Single and combined edits to a minibinder against an FMN reductase-like protein

The target is an NADPH-dependent FMN reductase-like domain-containing protein from Eubacteriales, and the sequence used may cover just one domain. Its site combines helices rich in charged residues with loops that carry nonpolar and aromatic side chains.

Target sequence: MKLVFLIGSQREGSLNKLLAKEIEKEFDDYDIVEYYPNDFKMFNGDLEKPEESWIKEIRENIREAEGVIIASPEYNYSVPGTVKNMIDWLSRPNEEGKYLIGGKNFALVGVTMGLDGTRLAQKELIAILHQLRANIDASNFIAVPFADVEGKFIQENKERIKNFADKFKKFIAK

Starting binder: GISEEIKEEIRELAEQARDAWFEYKESGDEAERERGMRIFEEIEKLANKNYNEEQFIFLADELFELRQQR

Here is the predicted structure of the unmutated complex.
Amino acid sequence: MKLVFLIGSQREGSLNKLLAKEIEKEFDDYDIVEYYPNDFKMFNGDLEKPEESWIKEIRENIREAEGVIIASPEYNYSVPGTVKNMIDWLSRPNEEGKYLIGGKNFALVGVTMGLDGTRLAQKELIAILHQLRANIDASNFIAVPFADVEGKFIQENKERIKNFADKFKKFIAK
Amino acid sequence: GISEEIKEEIRELAEQARDAWFEYKESGDEAERERGMRIFEEIEKLANKNYNEEQFIFLADELFELRQQR
């Protein structure tokens, strides 16, 4: 069984990357595939055909996956442009006209040092994913506010991470 | 929908979380960070463990507005 993580921050010190890595530990019976902003070219409709190997590989891994977890930071009270760019690519049909996101299981996670724990970015992503007909359980999410830079938030949220993963496994199994 | 009673309770707790956040930003006091985290735990308990999309959106919007009212 396969899961794909879309991690919305490239840098090594990212709190959202740290959160994603800790969530992955709850899925040790799954093959984990990670993608980052730099794995995607800037979307341009001229690049859709012929389908380039980098996006073909990403689409195939997501097609094979039981679910997709998006770990996104929040920039300017919103989804980062780099995360939106991932979705712009993944929303497009492949060369065979097949759509990827419709019916695919998604979940959203995020962490900030600030007040809202990426809730505004997640609000936008929920709306986008609904429009694209993704399967999402909006009651199962992670939105951690007040995170420290040293990563103490991981231990502070261990039970929440485990519960999120357990619920997502049940959601996928439907 | 969320009852007006639950919305009012969420608003009150969200105000307390915002206050804890400003105190934490200003002072670096770990106790304020911990207070803020406990307030969010309380909001989640209040909103029922079957938290739904409407409750999520309501909280997100409240926190955005409260951040603007410093």

The binder has 70 residues in three helices, and every residue numbered above 70 here belongs to the target. Helices 1 and 2 lie against target L115 and F146, while helix 3 runs from H130 past R119 to Y77. All structures and outcomes come from computation, with no experimental measurement. Each candidate is compared with the parent, the best design up to that point.

Binding with A17→G, A60→G and L63→E is predicted to worsen sharply, and no reliable complex emerges. In the parent, A17 grazes target L115 and F146, A60 rests on R119, and L63 packs against L115 and D116. Glycines may loosen helices 1 and 3, and glutamate would put a negative charge beside D116, but these effects cannot be separated.

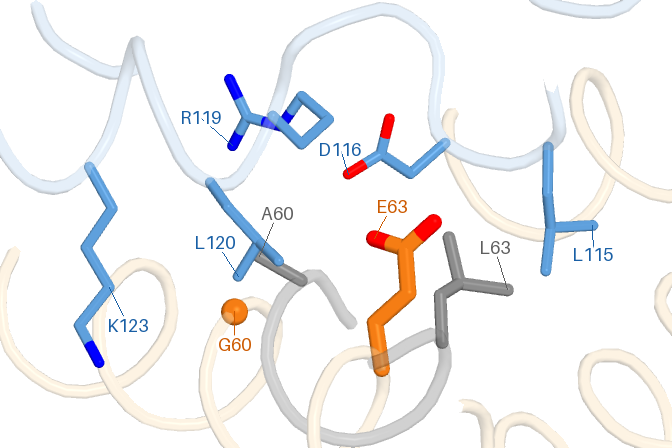
L63→E and A60→G near target L115, D116 and R119, with old side chains in gray, new ones in orange and target residues in blue. These views use one predicted model apiece and draw its polar contacts as dashes; the text goes by what most predictions agree on, which may be fewer bonds.

The L46→V candidate's predicted affinity rises above the parent's, and the edit is carried forward. Neither side chain at this helix 2 position touches the target consistently, so the contacts do not explain the gain.

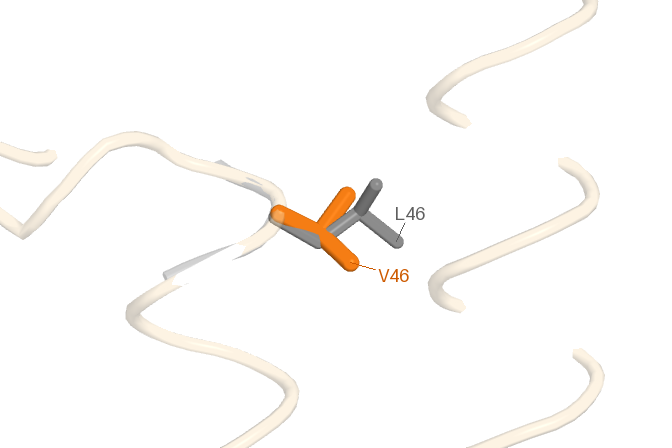
L46→V, with no target residue close enough to draw.

G36→E, L59→F and R67→E together signal a large predicted loss of affinity, with no dependable binding mode. The parent's G36 lies just at target F146, L59 packs on R119, and R67 rests on Y77 while forming a salt bridge with D116. Added bulk at 36 or 59 could crowd the interface, although no edit is isolated.

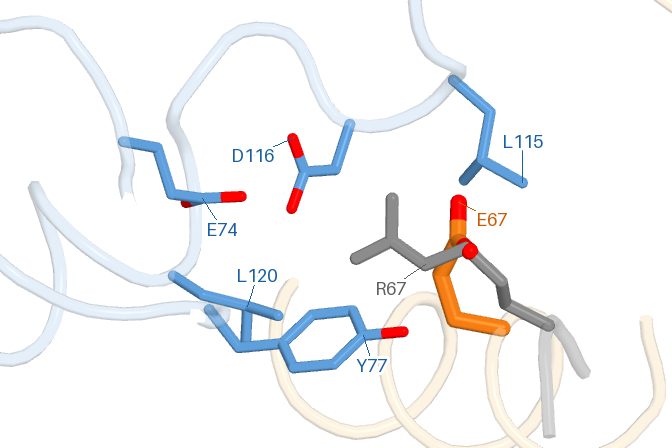
R67→E near target Y77, L115 and D116.

Predicted binding after M37→V improves, making this the new parent. Methionine in helix 2 packs on target E156, whereas the shorter valine only brushes E156 and F146. Binder R33 gains contact with D148, and binder E30 no longer sits close to the like-charged E156. The smaller side chain may let these charged neighbours settle more favorably.

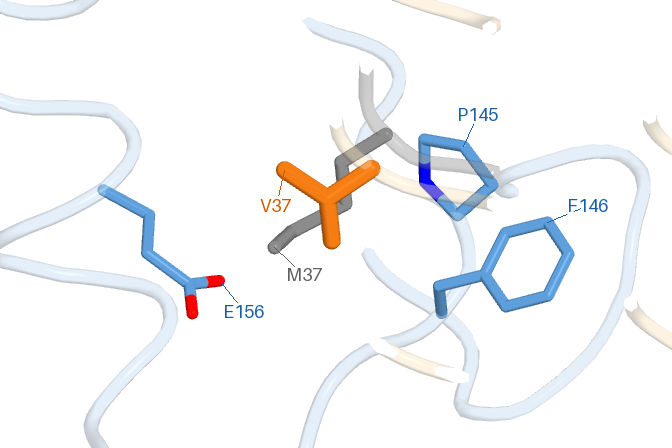
M37→V near target P145, F146 and E156.

L59→N makes the binder bind far worse in the model. Leucine in helix 3 packs on target R119, while asparagine keeps no stable contact, and binder E30 again approaches E156. A plausible reading is that the hydrocarbon stem of R119 needs a nonpolar partner, which a short polar amide cannot supply.

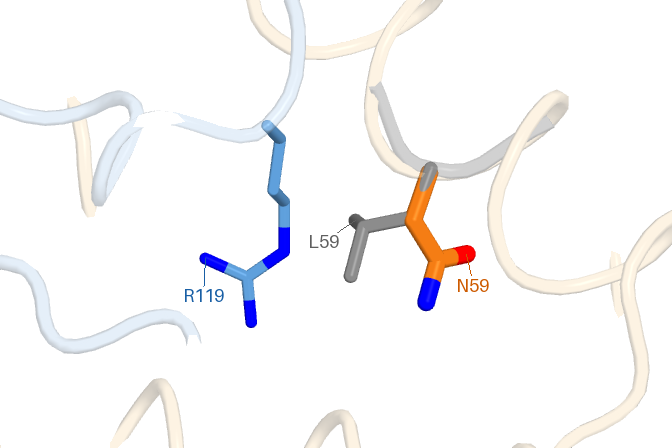
L59→N beside target R119.

Binding with F40→M is expected to worsen. The phenylalanine in helix 2 spans target L115, R119, P145 and F146, but methionine reaches only P145 and F146. A salt bridge gained between binder E44 and R119 does not compensate, suggesting that the flat ring fills this space better than a flexible chain.

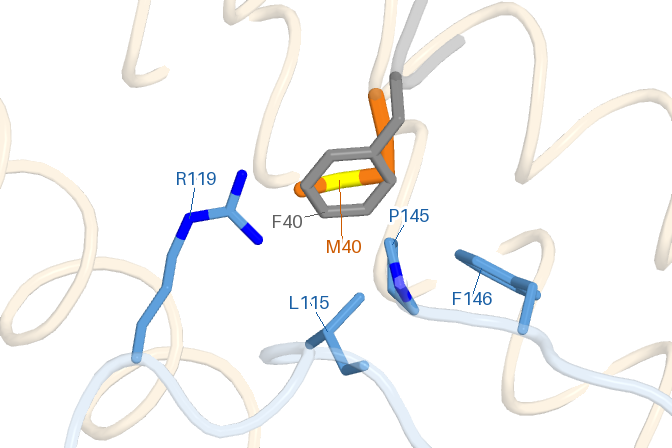
F40→M among target L115, R119, P145 and F146.

With R18→W, V37→M and F56→Y, predicted affinity sinks far below the parent's. W18 in helix 1 touches target L115 as arginine did. M37 undoes the earlier gain in R33's contact with D148. In helix 3, Y56 adds a hydrogen bond to Q122 but gives up phenylalanine's packing on K123 and I126. The reversal and the lost packing may both contribute.

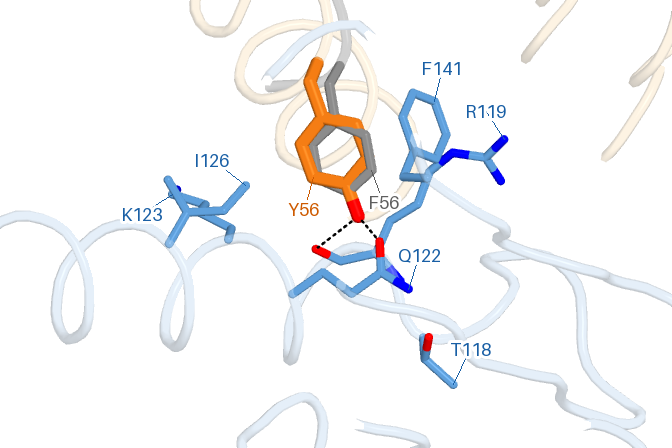
F56→Y near target R119, Q122, K123, I126 and F141.

Y51→F registers as making little difference to predicted affinity, and the parent stays. Either ring in this binder loop packs on target F141, so the hydroxyl appears dispensable. Binder F56 loses contact with K123 at no evident cost.

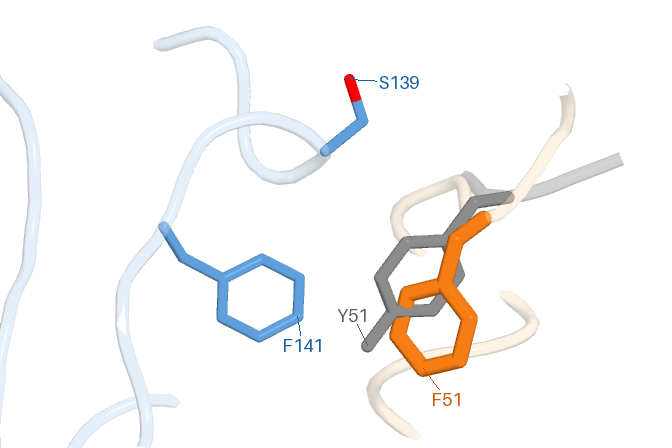
Y51→F beside target S139 and F141.

Modelled binding after I57→E is reduced. Glutamate in helix 3 still lies against target K123, but forms no salt bridge despite the opposite charges. Binder Y51 gains a backbone hydrogen bond and packing at A138, while E53 loses its hydrogen bond to H130. Isoleucine may suit the lysine's nonpolar stem better.

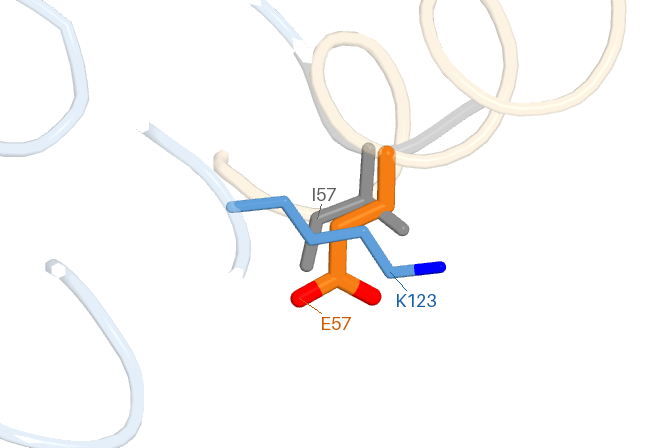
I57→E beside target K123.

Y51→G, N52→S and R67→E make the binder bind better in the prediction, and all are carried forward. G51 gives up packing on target F141 and only skims S139, while the faint contact at 52 moves from S139 to A138. E67 lies more loosely against Y77 than arginine did. Elsewhere, binder E44 gains a salt bridge with R119 and packing on R160. A more flexible loop may let the helices reseat, though no edit can be credited alone. R67→E is evidently tolerable here, so it need not explain the earlier loss that included it.

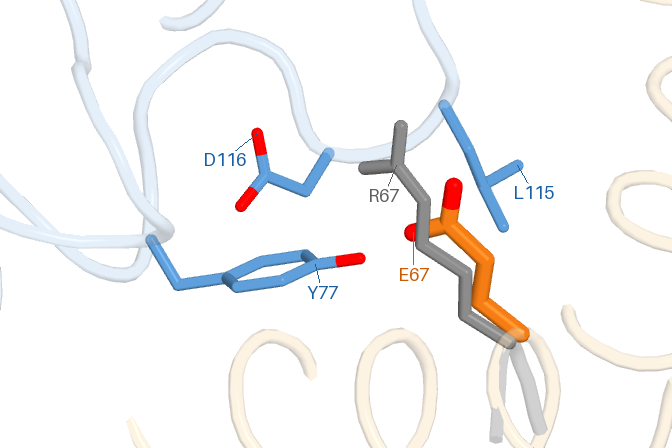
R67→E near target Y77, L115 and D116.

Binding with Y24→I, E53→F and F56→D is computed to worsen greatly. I24 in helix 1 packs more closely on target F146, but F53 in helix 3 loses glutamate's hydrogen bonds to H130 and the A138 backbone. D56 forms a salt bridge with R119 while abandoning Q122, I126 and A143, and binder F40 loses L115 and R119. The new charge pair seems a poor exchange for this packing and hydrogen bonding.

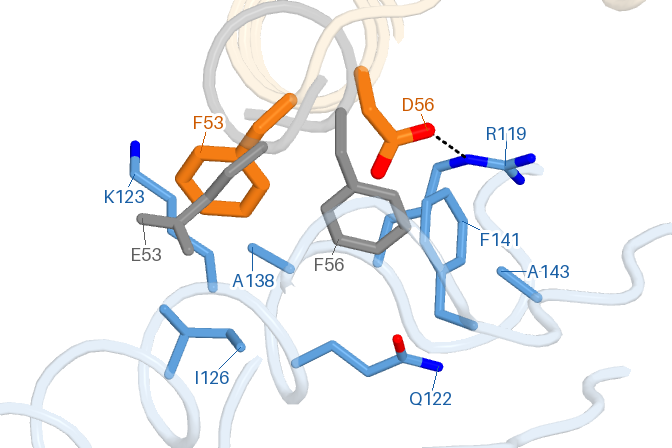
F56→D and E53→F near target R119, Q122, I126, A138 and F141.

The E44→Q candidate's predicted affinity stays about level, so the parent is retained. Glutamine in helix 2 keeps the packing on target R160 and drops the salt bridge with R119, implying that this charge pair contributes little.

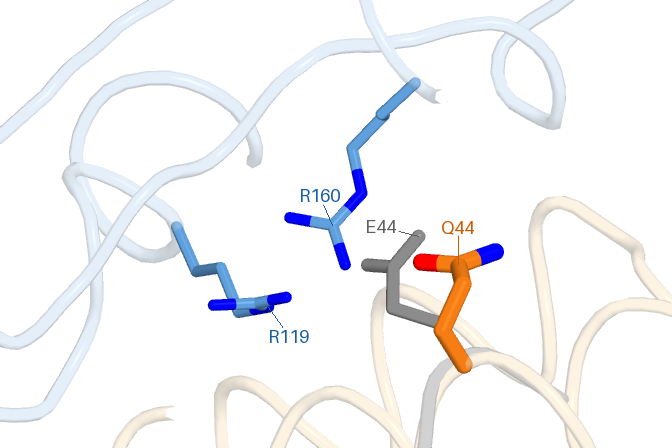
E44→Q near target R119 and R160.

S3→P, W21→Y, E44→N and F64→Y together point to a predicted affinity gain and form the new parent. Position 3, near the binder's N terminus, has no lasting target contact. Y21 in helix 1 keeps target G114, L115 and F146 but releases M113. N44 keeps R160 without the R119 salt bridge, and Y64 in helix 3 covers Y77 and L120 as phenylalanine did. Binder E67 now packs on Y77, while F40 leaves R119. These modest shifts do not reveal which edit helps.

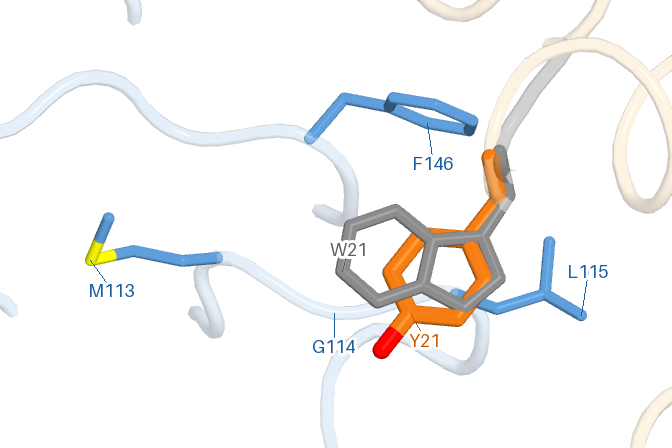
W21→Y near target M113, G114, L115 and F146.

Predicted binding after R33→F, N44→R, F56→A and E67→Y is greatly reduced, and the binder finds no convincing placement. Phenylalanine cannot reproduce R33's salt bridge with target E156 or its hydrogen bond to the F146 backbone. R44 would face the like-charged R160, A56 removes a broadly packed ring, and Y67 replaces a glutamate hydrogen-bonded to Y77. Any of these could contribute.

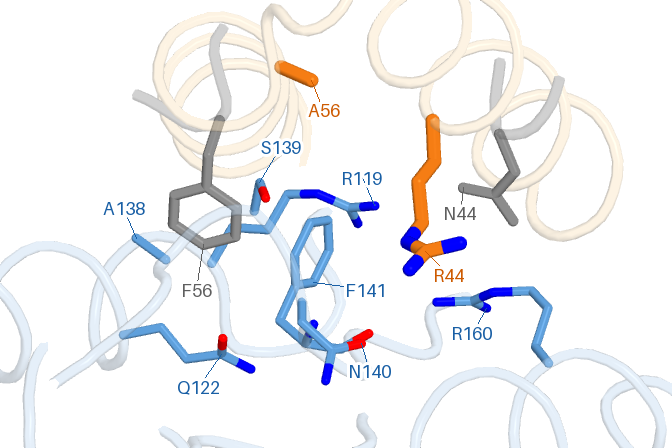
F56→A and N44→R, laid onto the parent's pose, near target R119, Q122, F141 and R160.

A20→G, E53→A and L63→A leave the binder much weaker in the prediction, without a trustworthy complex. Each trims a contacting side chain: A20 in helix 1 meets target F146, E53 packs on I126 and A138 and hydrogen-bonds to H130, and L63 covers L115 and D116. The cost may be spread across these patches.

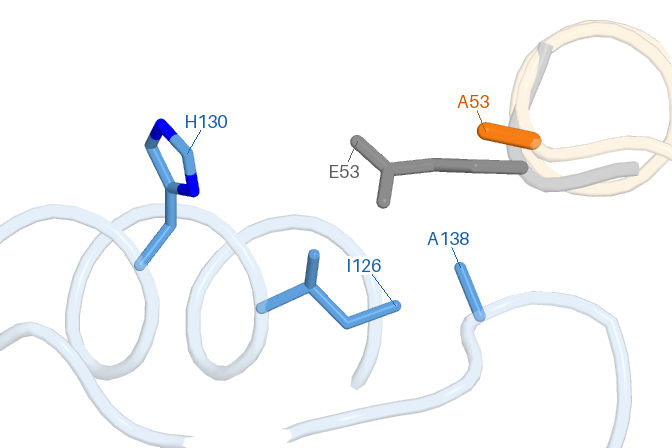
E53→A near target I126, H130 and A138.

Binding with E32→G, F40→W and I57→V is expected to fall steeply. G32 in helix 2 loses a marginal contact with target F146, and V57 still meets K123. W40 packs on R119 and P145 but leaves L115 and F146. Tryptophan may be too large for this space, although the accompanying edits prevent a firm assignment.

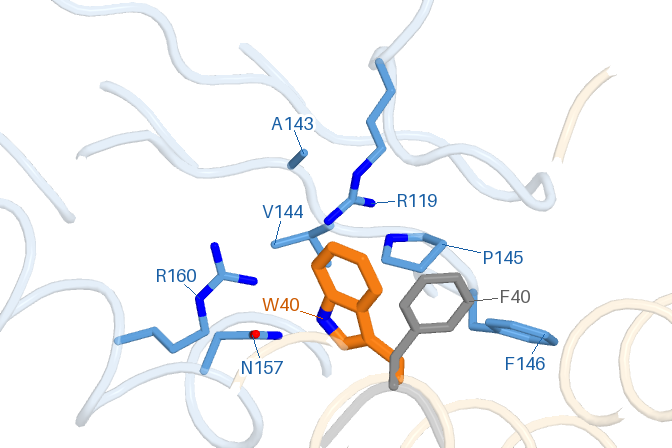
F40→W near target R119, P145 and F146.

For A17→M, Y21→I and N44→I, predicted affinity drops well below the parent's, and the binding geometry is unresolved. Methionine may crowd target L115 and F146, I21 removes the ring lying across those residues and G114, and I44 puts a nonpolar group by R160. Their individual effects are unknown.

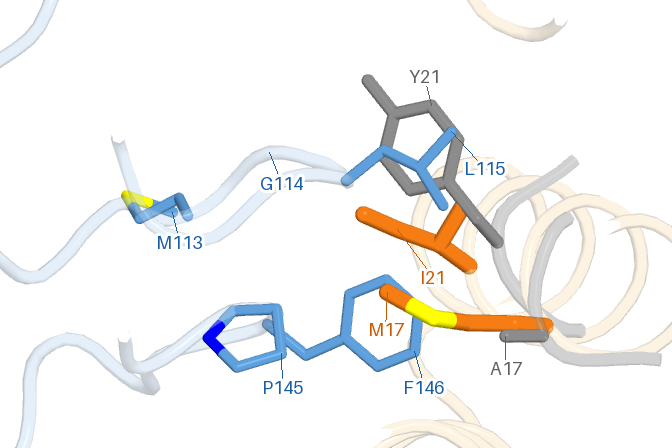
Y21→I and A17→M near target G114, L115 and F146.

E53→D, A60→I and E67→D, all in helix 3, indicate a large predicted affinity loss, with no credible docked structure. The aspartates keep the charge but may be too short for the hydrogen bonds to target H130 and Y77. Isoleucine may also be too bulky where A60 meets R119.

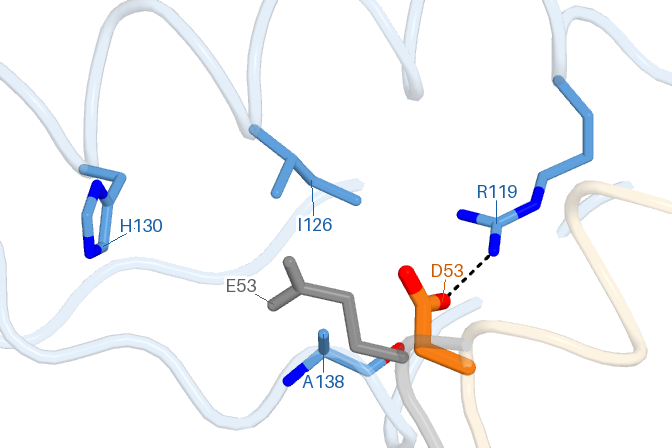
E53→D near target I126, H130 and A138.

The best design overall carries S3→P, W21→Y, M37→V, E44→N, L46→V, Y51→G, N52→S, F64→Y and R67→E. It is predicted to bind far better than the starting binder, and its interface is modelled with confidence.

Final binder: GIPEEIKEEIRELAEQARDAYFEYKESGDEAERERGVRIFEEINKVANKNGSEEQFIFLADELYELEQQR

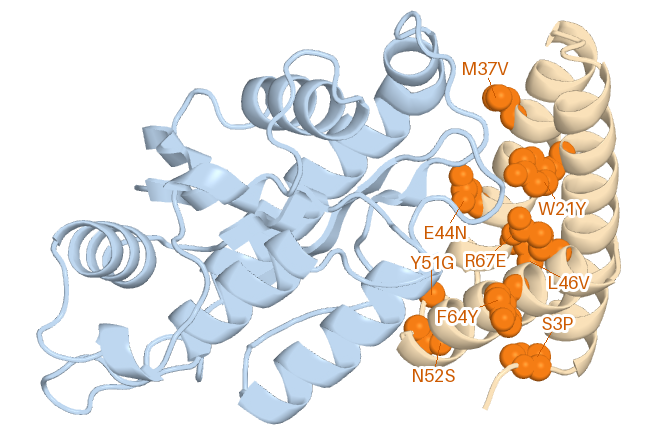
The final complex, with the target in pale blue, the binder in pale orange and side chains that differ from the start as orange spheres.

The predictions favor nonpolar side chains of well-matched size against this target. Single edits give the clearest support: binder F40 against target L115, P145 and F146, L59 and I57 against the stems of R119 and K123, and valine in preference to methionine at 37, near E156. Position 44 tolerates a neutral amide, and the ring at 51 is dispensable.

Combined edits give more tentative support for keeping binder F56 across target R119, Q122, I126 and F141, L63 on L115, an aromatic ring at 21, and alanines at 17, 20 and 60. The favored design also has an aromatic ring at 64 against Y77 and L120, and long polar side chains that pair R33 with E156 and the F146 backbone, E53 with H130, and E67 with Y77. The predictions disfavor polar replacements at 57 and 59, resizing F40, and giving up nonpolar packing merely to place an acid beside one of the target's basic residues.